# Substitutions in a minibinder against a Curtobacterium GRAM domain-containing protein

The binder covered a surface of the Curtobacterium GRAM domain-containing protein formed by an exposed strand edge and a neighbouring helix. Such an edge offers backbone hydrogen bonds to a partner strand, while the groove beside it can accommodate side chains. All structures were predicted, and every binding outcome was inferred from them without measurement.

Target sequence: MNGSRGDAERERLDAALLAEEVVLSVAEAKTIIPSTKGLLAITAARVIYTSKRRSWTADLHQAATVSLTRERSRGTIRITSASHVEVFSAKWDAASDLVNVLLTQQAALAEASP

Starting binder: MSLKERAKEKIKEIAEESGAEIISITDGENISVKIRLKNPDGEKAKPYEADFRIDDGRRIRYLDVTYINDKDAPDIAKIFMRMADEIEKILRE

Predicted complex (target, then binder):
């Protein structure tokens, strides 16, 4: 990753974080329609996507389903929350890690708020 | 032994090692695997299903799984992802 290009991507992500919010997992990801390259991140409470063109967030507590599809070296993550479906493409290892962290944090939130 | 048969054997091995019960393994366009975690208190855990597509003479094309917000989902995800990784190793021999 080019240093200055990576710095700009990370700066956009950092600007989208809440105070004291820590990124637990992050990777480059593309949206599908339109295809836009950005960063997809998981925190203890949220899923965050940022790019030059848009940003999107969802509370982990409110994500109803998460689908993970692998085709060769690429992973597709589909997150359904309320009336929204967002679809992301990333390298398989990154997609796998993002989903593992997401599910773990989602389960931890459920335990903390019975 | 065909690639699908080897994949099914690996799936069974991983489920047993991971403390998961196999509810079904079915063959069709995909190998569909339904599992659940073994629950020591006797209550049956919620089942999860994964689809693995394997063509003879070709590499595995996909894993496809949907997770819901459930306490078992993180552990199930690790099991299915390990199955996908181990099947890929078989295909690369």

Initially, the binder's fourth strand paired with target Val66, Leu68 and Arg70, and its second helix lay along the target helix from Ser96 to Ala107. Each variant was built on, and compared with, the best design so far, termed the baseline.

## Y62K and P74S

The binder with Y62K and P74S was predicted to bind far less avidly than the baseline. Strand residue 62 still packed against target Thr69. In the binder helix, Pro74 had contacted target Leu103, Thr104 and Ala107, whereas serine reached only Leu103. Losing the nonpolar ring plausibly weakened this patch, although the substitutions were not separated.

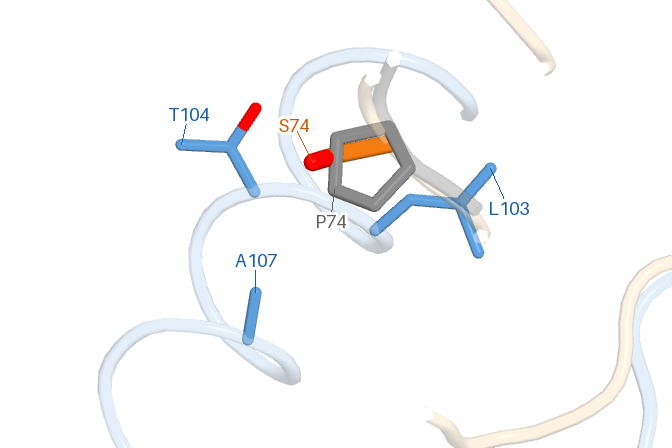
Binder P74S beside target Leu103, Thr104 and Ala107, with the old side chain gray, the new one orange and target residues blue. These views use one predicted model apiece and draw its polar contacts as dashes; some don't hold up in repeat predictions, and the text doesn't count them.

## L63I and M81F

Modelling L63I with M81F suggested much poorer binding. Binder Leu63 had packed on target Trp92 and formed a backbone hydrogen bond with Arg70; isoleucine did neither. Binder Phe81 kept target Leu68 and Ser96 and gained Trp92, but lost Val99 and Asn100. A rigid ring may follow this groove less well than flexible methionine, though either change could have been responsible.

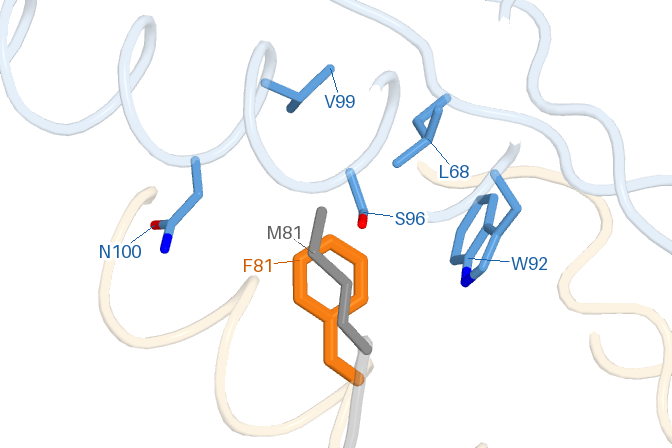
Binder M81F with target Leu68, Trp92, Ser96, Val99 and Asn100.

## V65L and M81Y

The V65L and M81Y pair was computed to be strongly affinity-reducing. Binder Val65 and Met81 had both engaged target Leu68, through backbone and side chain respectively. The variant could not be placed reliably on the target, so crowding by the larger residues remained a conjecture.

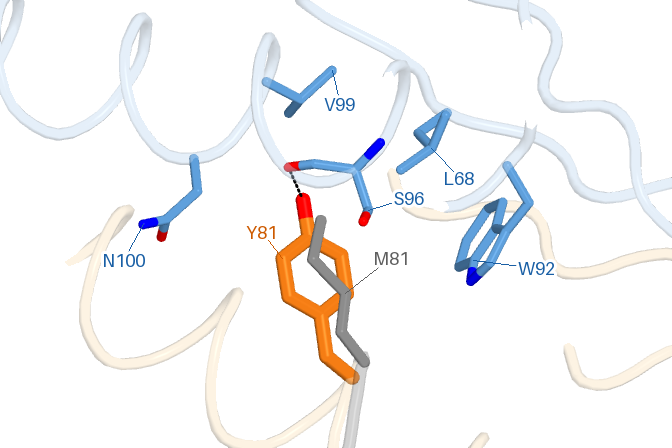
Binder M81Y with target Leu68, Trp92, Ser96, Val99 and Asn100.

## A73I and P74L

Bearing A73I and P74L, the binder was expected to bind much less strongly. Binder Ala73 had grazed target Leu103, beside the patch covered by Pro74. No dependable binding arrangement emerged, perhaps because two bulkier side chains kept the helices apart.

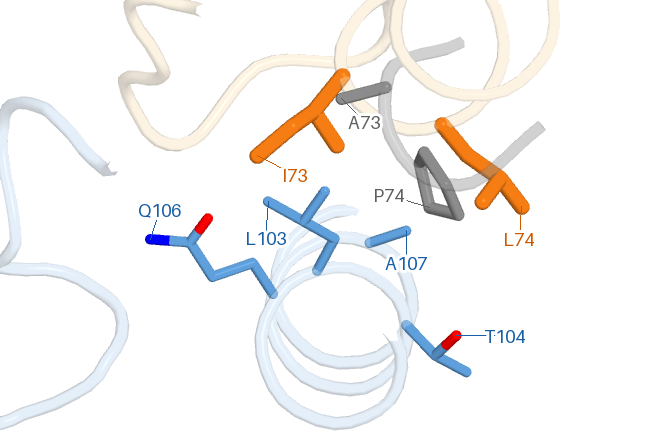
Binder P74L and A73I near target Leu103, Thr104, Gln106 and Ala107.

## R61Y and V65Y

R61Y and V65Y rendered the modelled binder less sticky toward the target. Binder loop residue 61, previously peripheral, now packed on target Arg70, but Tyr65 lost the backbone hydrogen bond to target Leu68. Binder Leu63 and Asp64 also lost their hydrogen bonds, suggesting that the paired strands had separated.

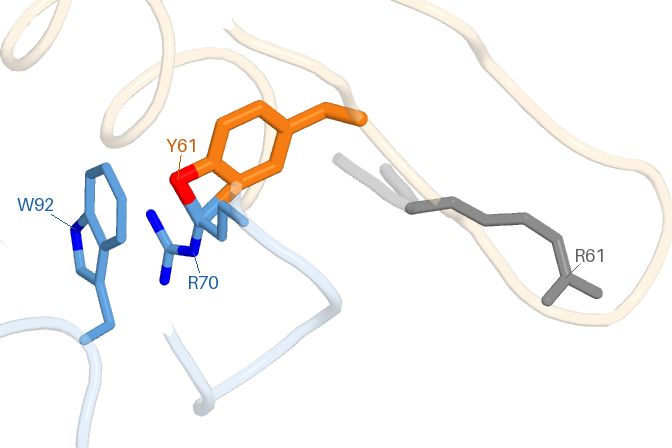
Binder R61Y with target Arg70 and Trp92.

## V65A

Next to the baseline, the V65A variant was predicted to bind better. Alanine retained the backbone hydrogen bond to target Leu68, while binder Tyr67 ceased to pack on target Val99. No added contact explained the gain, but a smaller side chain may have let the strand settle more comfortably. V65A was carried forward.

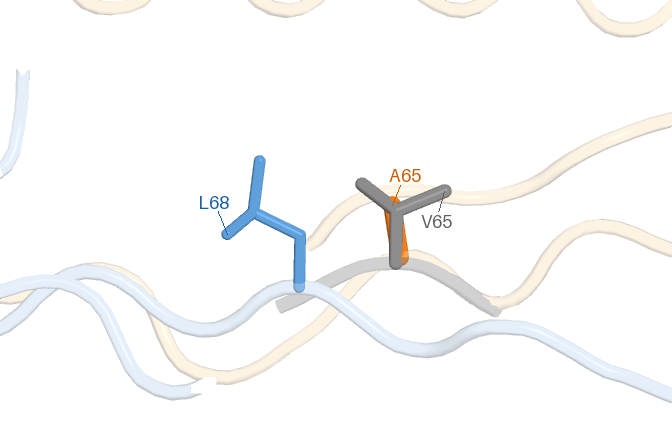
Binder V65A beside target Leu68.

## L63V and A77R

With L63V and A77R, the binder was expected to bind far less avidly. In the new baseline, binder Leu63 only brushed target Thr69; valine restored the backbone bond to Arg70. Binder Ala77 had sat lightly against the target helix, where arginine now hydrogen-bonded to Ser96 and packed on Leu103. These gains may have been outweighed by confining a large charged group between helices.

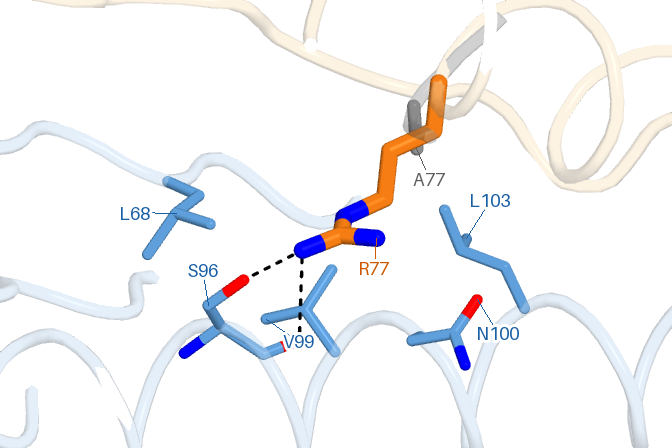
Binder A77R with target Leu68, Ser96, Val99, Asn100 and Leu103.

## T26I and L63A

The calculations for T26I with L63A suggested better binding. Residue 26, in the binder's first strand, made no persistent target contact before or after. Binder Ala63 recovered the backbone hydrogen bond to target Arg70, and neighbouring Asp64 gained packing on target Thr69. Closer strand pairing was a plausible cause, although an indirect contribution from T26I could not be excluded. Both substitutions joined V65A in the baseline.

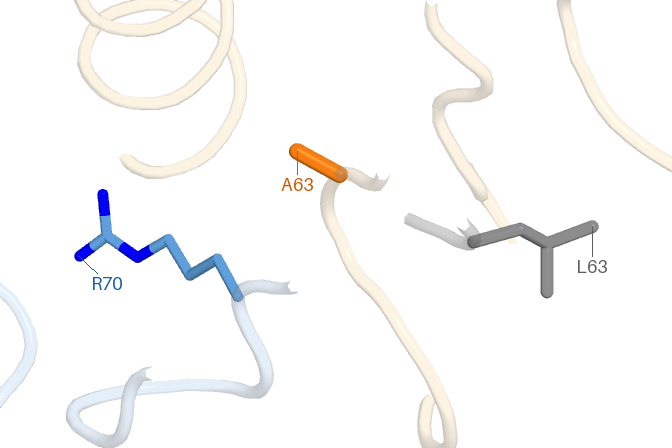
Binder L63A beside target Arg70, with the previous binder superimposed on the new pose.

## K71D

The K71D mutant was classed by prediction as strongly affinity-reducing. Both lysine and aspartate at this binder loop position made only glancing contact with target Ala107, which did not explain the result. A short acidic side chain may have been unsuited to the loop or its surroundings.

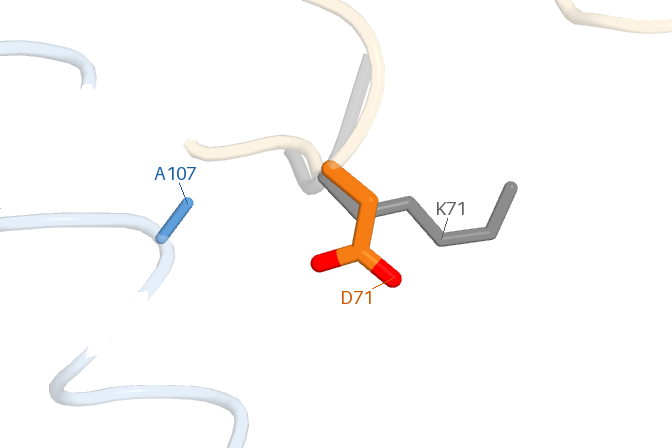
Binder K71D near target Ala107.

## A65L

Carrying A65L, the binder was predicted to bind much less strongly. The backbone bond to target Leu68 survived, but binder Asp64 no longer packed on target Thr69. Together with the earlier valine, leucine and tyrosine results, this implied little room at binder position 65.

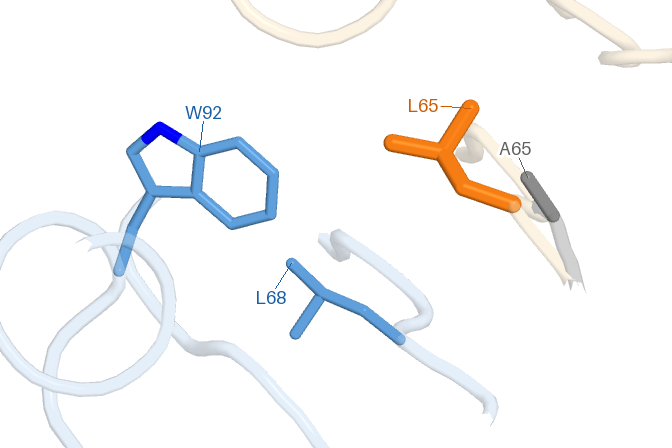
Binder A65L with target Leu68 and Trp92.

## K78F

K78F made the binder far less sticky in the model. Lys78, on the binder helix, had packed against target Asn100, which phenylalanine scarcely reached. A flexible chain with a polar tip probably suited this amide better than an aromatic ring. A salt bridge gained between binder Glu88 and target Arg70 did not compensate.

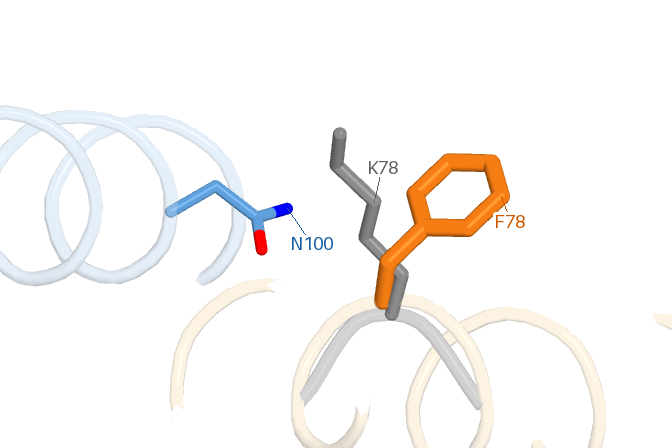
Binder K78F beside target Asn100.

## Y67M

Relative to the baseline, the Y67M variant was computed to bind far worse. Binder Tyr67 had joined both parts of the site, bonding through its backbone to target Val66 and packing on Leu103. Methionine lost both interactions and merely skimmed target Thr65, suggesting that the ring helped anchor this end of the strand.

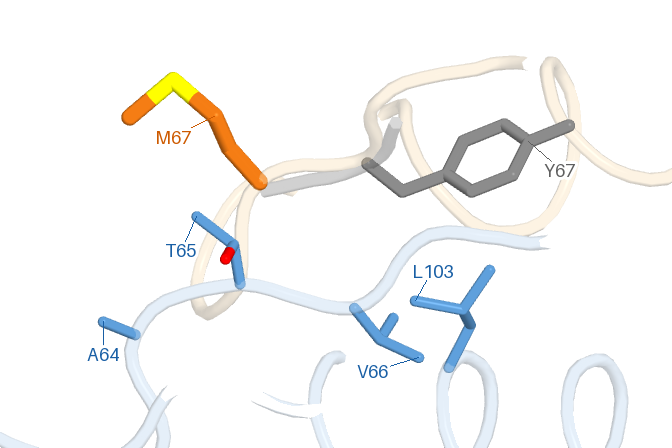
Binder Y67M with target Ala64, Thr65, Val66 and Leu103.

## R59Y and A77W

The binder with R59Y and A77W was predicted to bind much less avidly. Binder loop residue 59 lost its faint contact with target Arg72. Trp77 packed on target Leu68, Val99, Asn100 and Leu103, well beyond alanine's reach. However, binder Met81 lost target Ser96 and Val99, and Ala63 lost its backbone bond to target Arg70. The indole may have wedged the interface open.

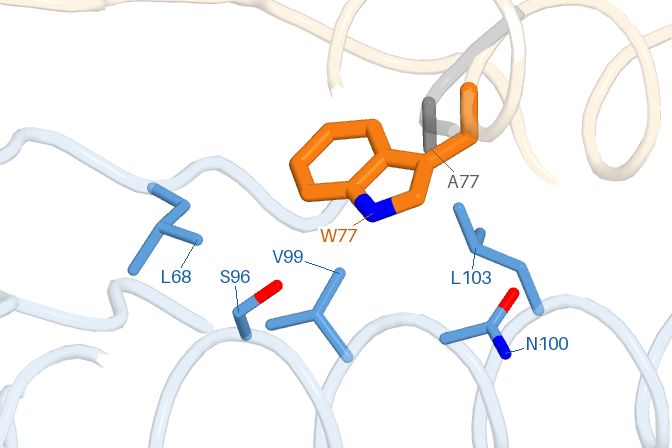
Binder A77W with target Leu68, Ser96, Val99, Asn100 and Leu103.

## D55Y and Y62K

Modelling D55Y with Y62K suggested essentially unchanged binding, and the baseline was retained. Binder loop residue 55 had no lasting target contact in either form. Binder Tyr62 had grazed target Arg70 and Glu71, whereas lysine packed on Thr69. This tolerance pointed to P74S as the likelier liability in the first variant, although the baselines differed.

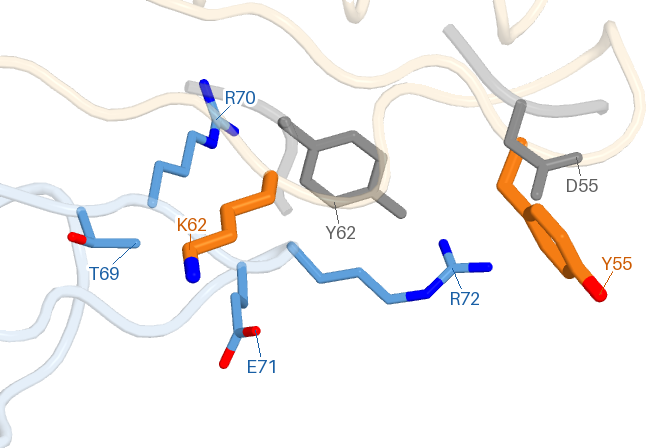
Binder Y62K and D55Y, shown with target Thr69, Arg70, Glu71 and Arg72.

## Y67F and D85L

The Y67F and D85L pair was computed to be strongly affinity-reducing. Binder Phe67 preserved tyrosine's contacts with target Val66 and Leu103. On the binder helix, Asp85 had formed a salt bridge with target Arg70 and a hydrogen bond with Trp92, neither possible for leucine's side chain. That loss was the likelier cause, even though binder Glu88 took up a salt bridge to the same arginine.

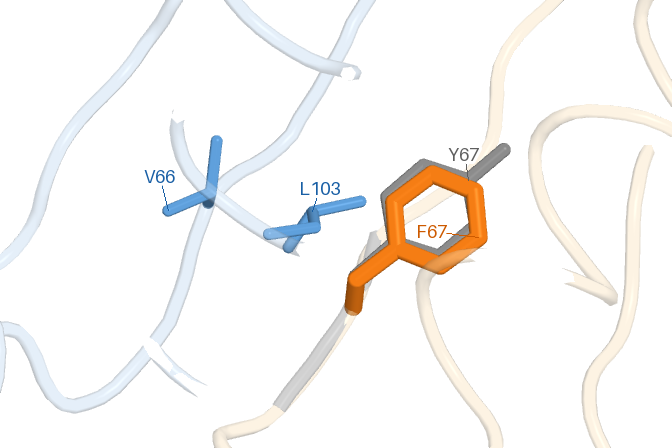
Binder Y67F with target Val66 and Leu103.

## D64H and F80Y

Bearing D64H and F80Y, the binder was expected to bind with about the same strength, leaving the baseline in place. Binder His64 kept aspartate's hydrogen bond to target Thr69 but not its packing, while helix residue 80 remained without a consistent target contact. A negative charge at binder position 64 therefore seemed dispensable.

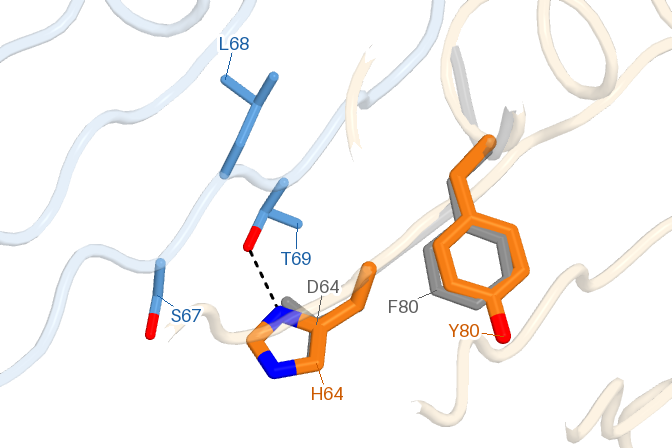
Binder D64H and F80Y, shown with target Ser67, Leu68 and Thr69.

## I68N

I68N left the modelled binder less sticky. Ile68, in the loop after the binder's fourth strand, had lightly touched target Ala64, Thr65 and Gln106; asparagine no longer reached Gln106. So small a change explained little, though isoleucine's preference for extended backbones may have supported the strand end.

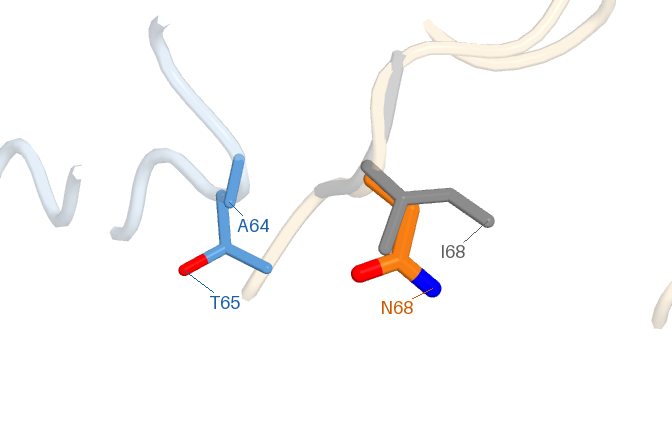
Binder I68N near target Ala64 and Thr65.

## D64E and K71I

Compared with the baseline, the D64E and K71I variant was predicted to bind about equally well and was not adopted. Binder Glu64 packed on target Thr69 without aspartate's hydrogen bond, and binder Ile71 brushed target Ala107 and Glu111. The earlier K71D penalty thus seemed to reflect the arrival of aspartate more than the loss of lysine.

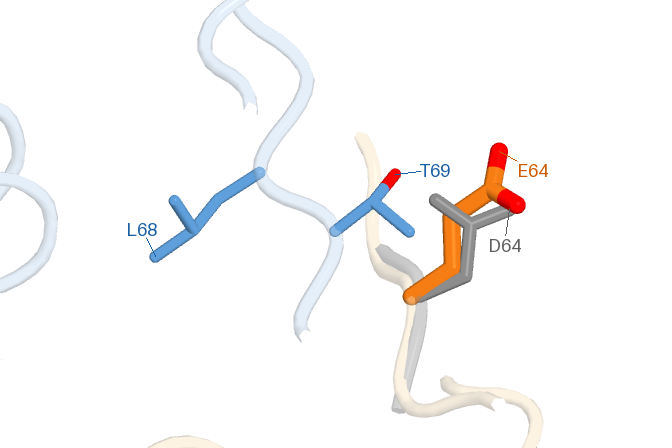
Binder D64E with target Leu68 and Thr69.

## A63E

With A63E, the binder was expected to bind far less avidly. Its backbone bond to target Arg70 gave way to a hydrogen bond with Thr69, and no salt bridge replaced it. Binder Tyr62 gained packing on target Trp92, but Asp85 lost its bond to that tryptophan and Asp64 its packing on target Thr69. The longer, charged side chain apparently disturbed the strand pairing.

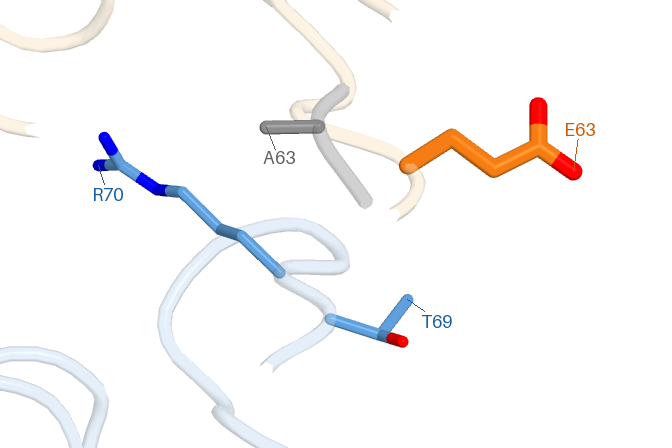
Binder A63E with target Thr69 and Arg70.

## The final design and the requirements of the site

The best design combined T26I, L63A and V65A. It had a confidently modelled interface and was predicted to bind far better than the starting binder.

Final binder: MSLKERAKEKIKEIAEESGAEIISIIDGENISVKIRLKNPDGEKAKPYEADFRIDDGRRIRYADATYINDKDAPDIAKIFMRMADEIEKILRE

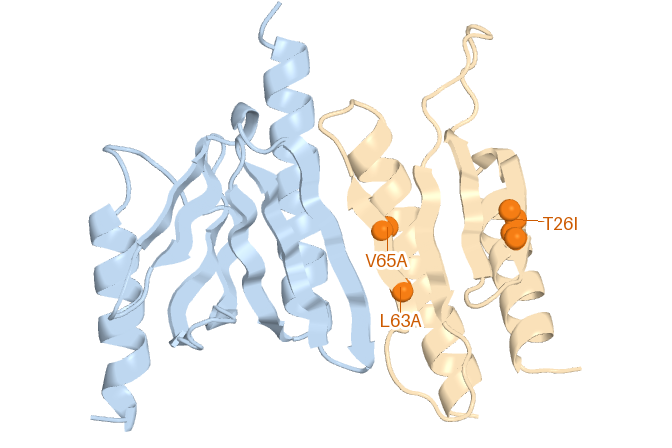
The final complex, with the target pale blue, the binder pale orange and side chains that differ from the start as orange spheres.

The predictions favored a closely paired strand, with binder positions 63, 65 and 67 bonded through the backbone to target Arg70, Leu68 and Val66. Alanine was preferred at 63 and 65, the latter supported by single substitutions, and an aromatic ring at 67 against target Leu103. Binder Thr66 hydrogen-bonded to target Ser67 but was never varied, while positions 62 and 64 tolerated other polar residues.

Along the binder helix, the models favored compact residues at 73 and 77, proline at 74 against target Leu103, Thr104 and Ala107, lysine at 78 beside target Asn100, flexible methionine at 81 in the groove, and aspartate at 85 to engage target Arg70 and Trp92. Except for Lys78, these preferences rested on paired substitutions. The changes to avoid were bulk at binder positions 65 and 77, glutamate at 63, asparagine at 68 and aspartate at 71. Overall, predicted binding depended more on preserving the fit of strand and helix than on adding contacts with larger side chains.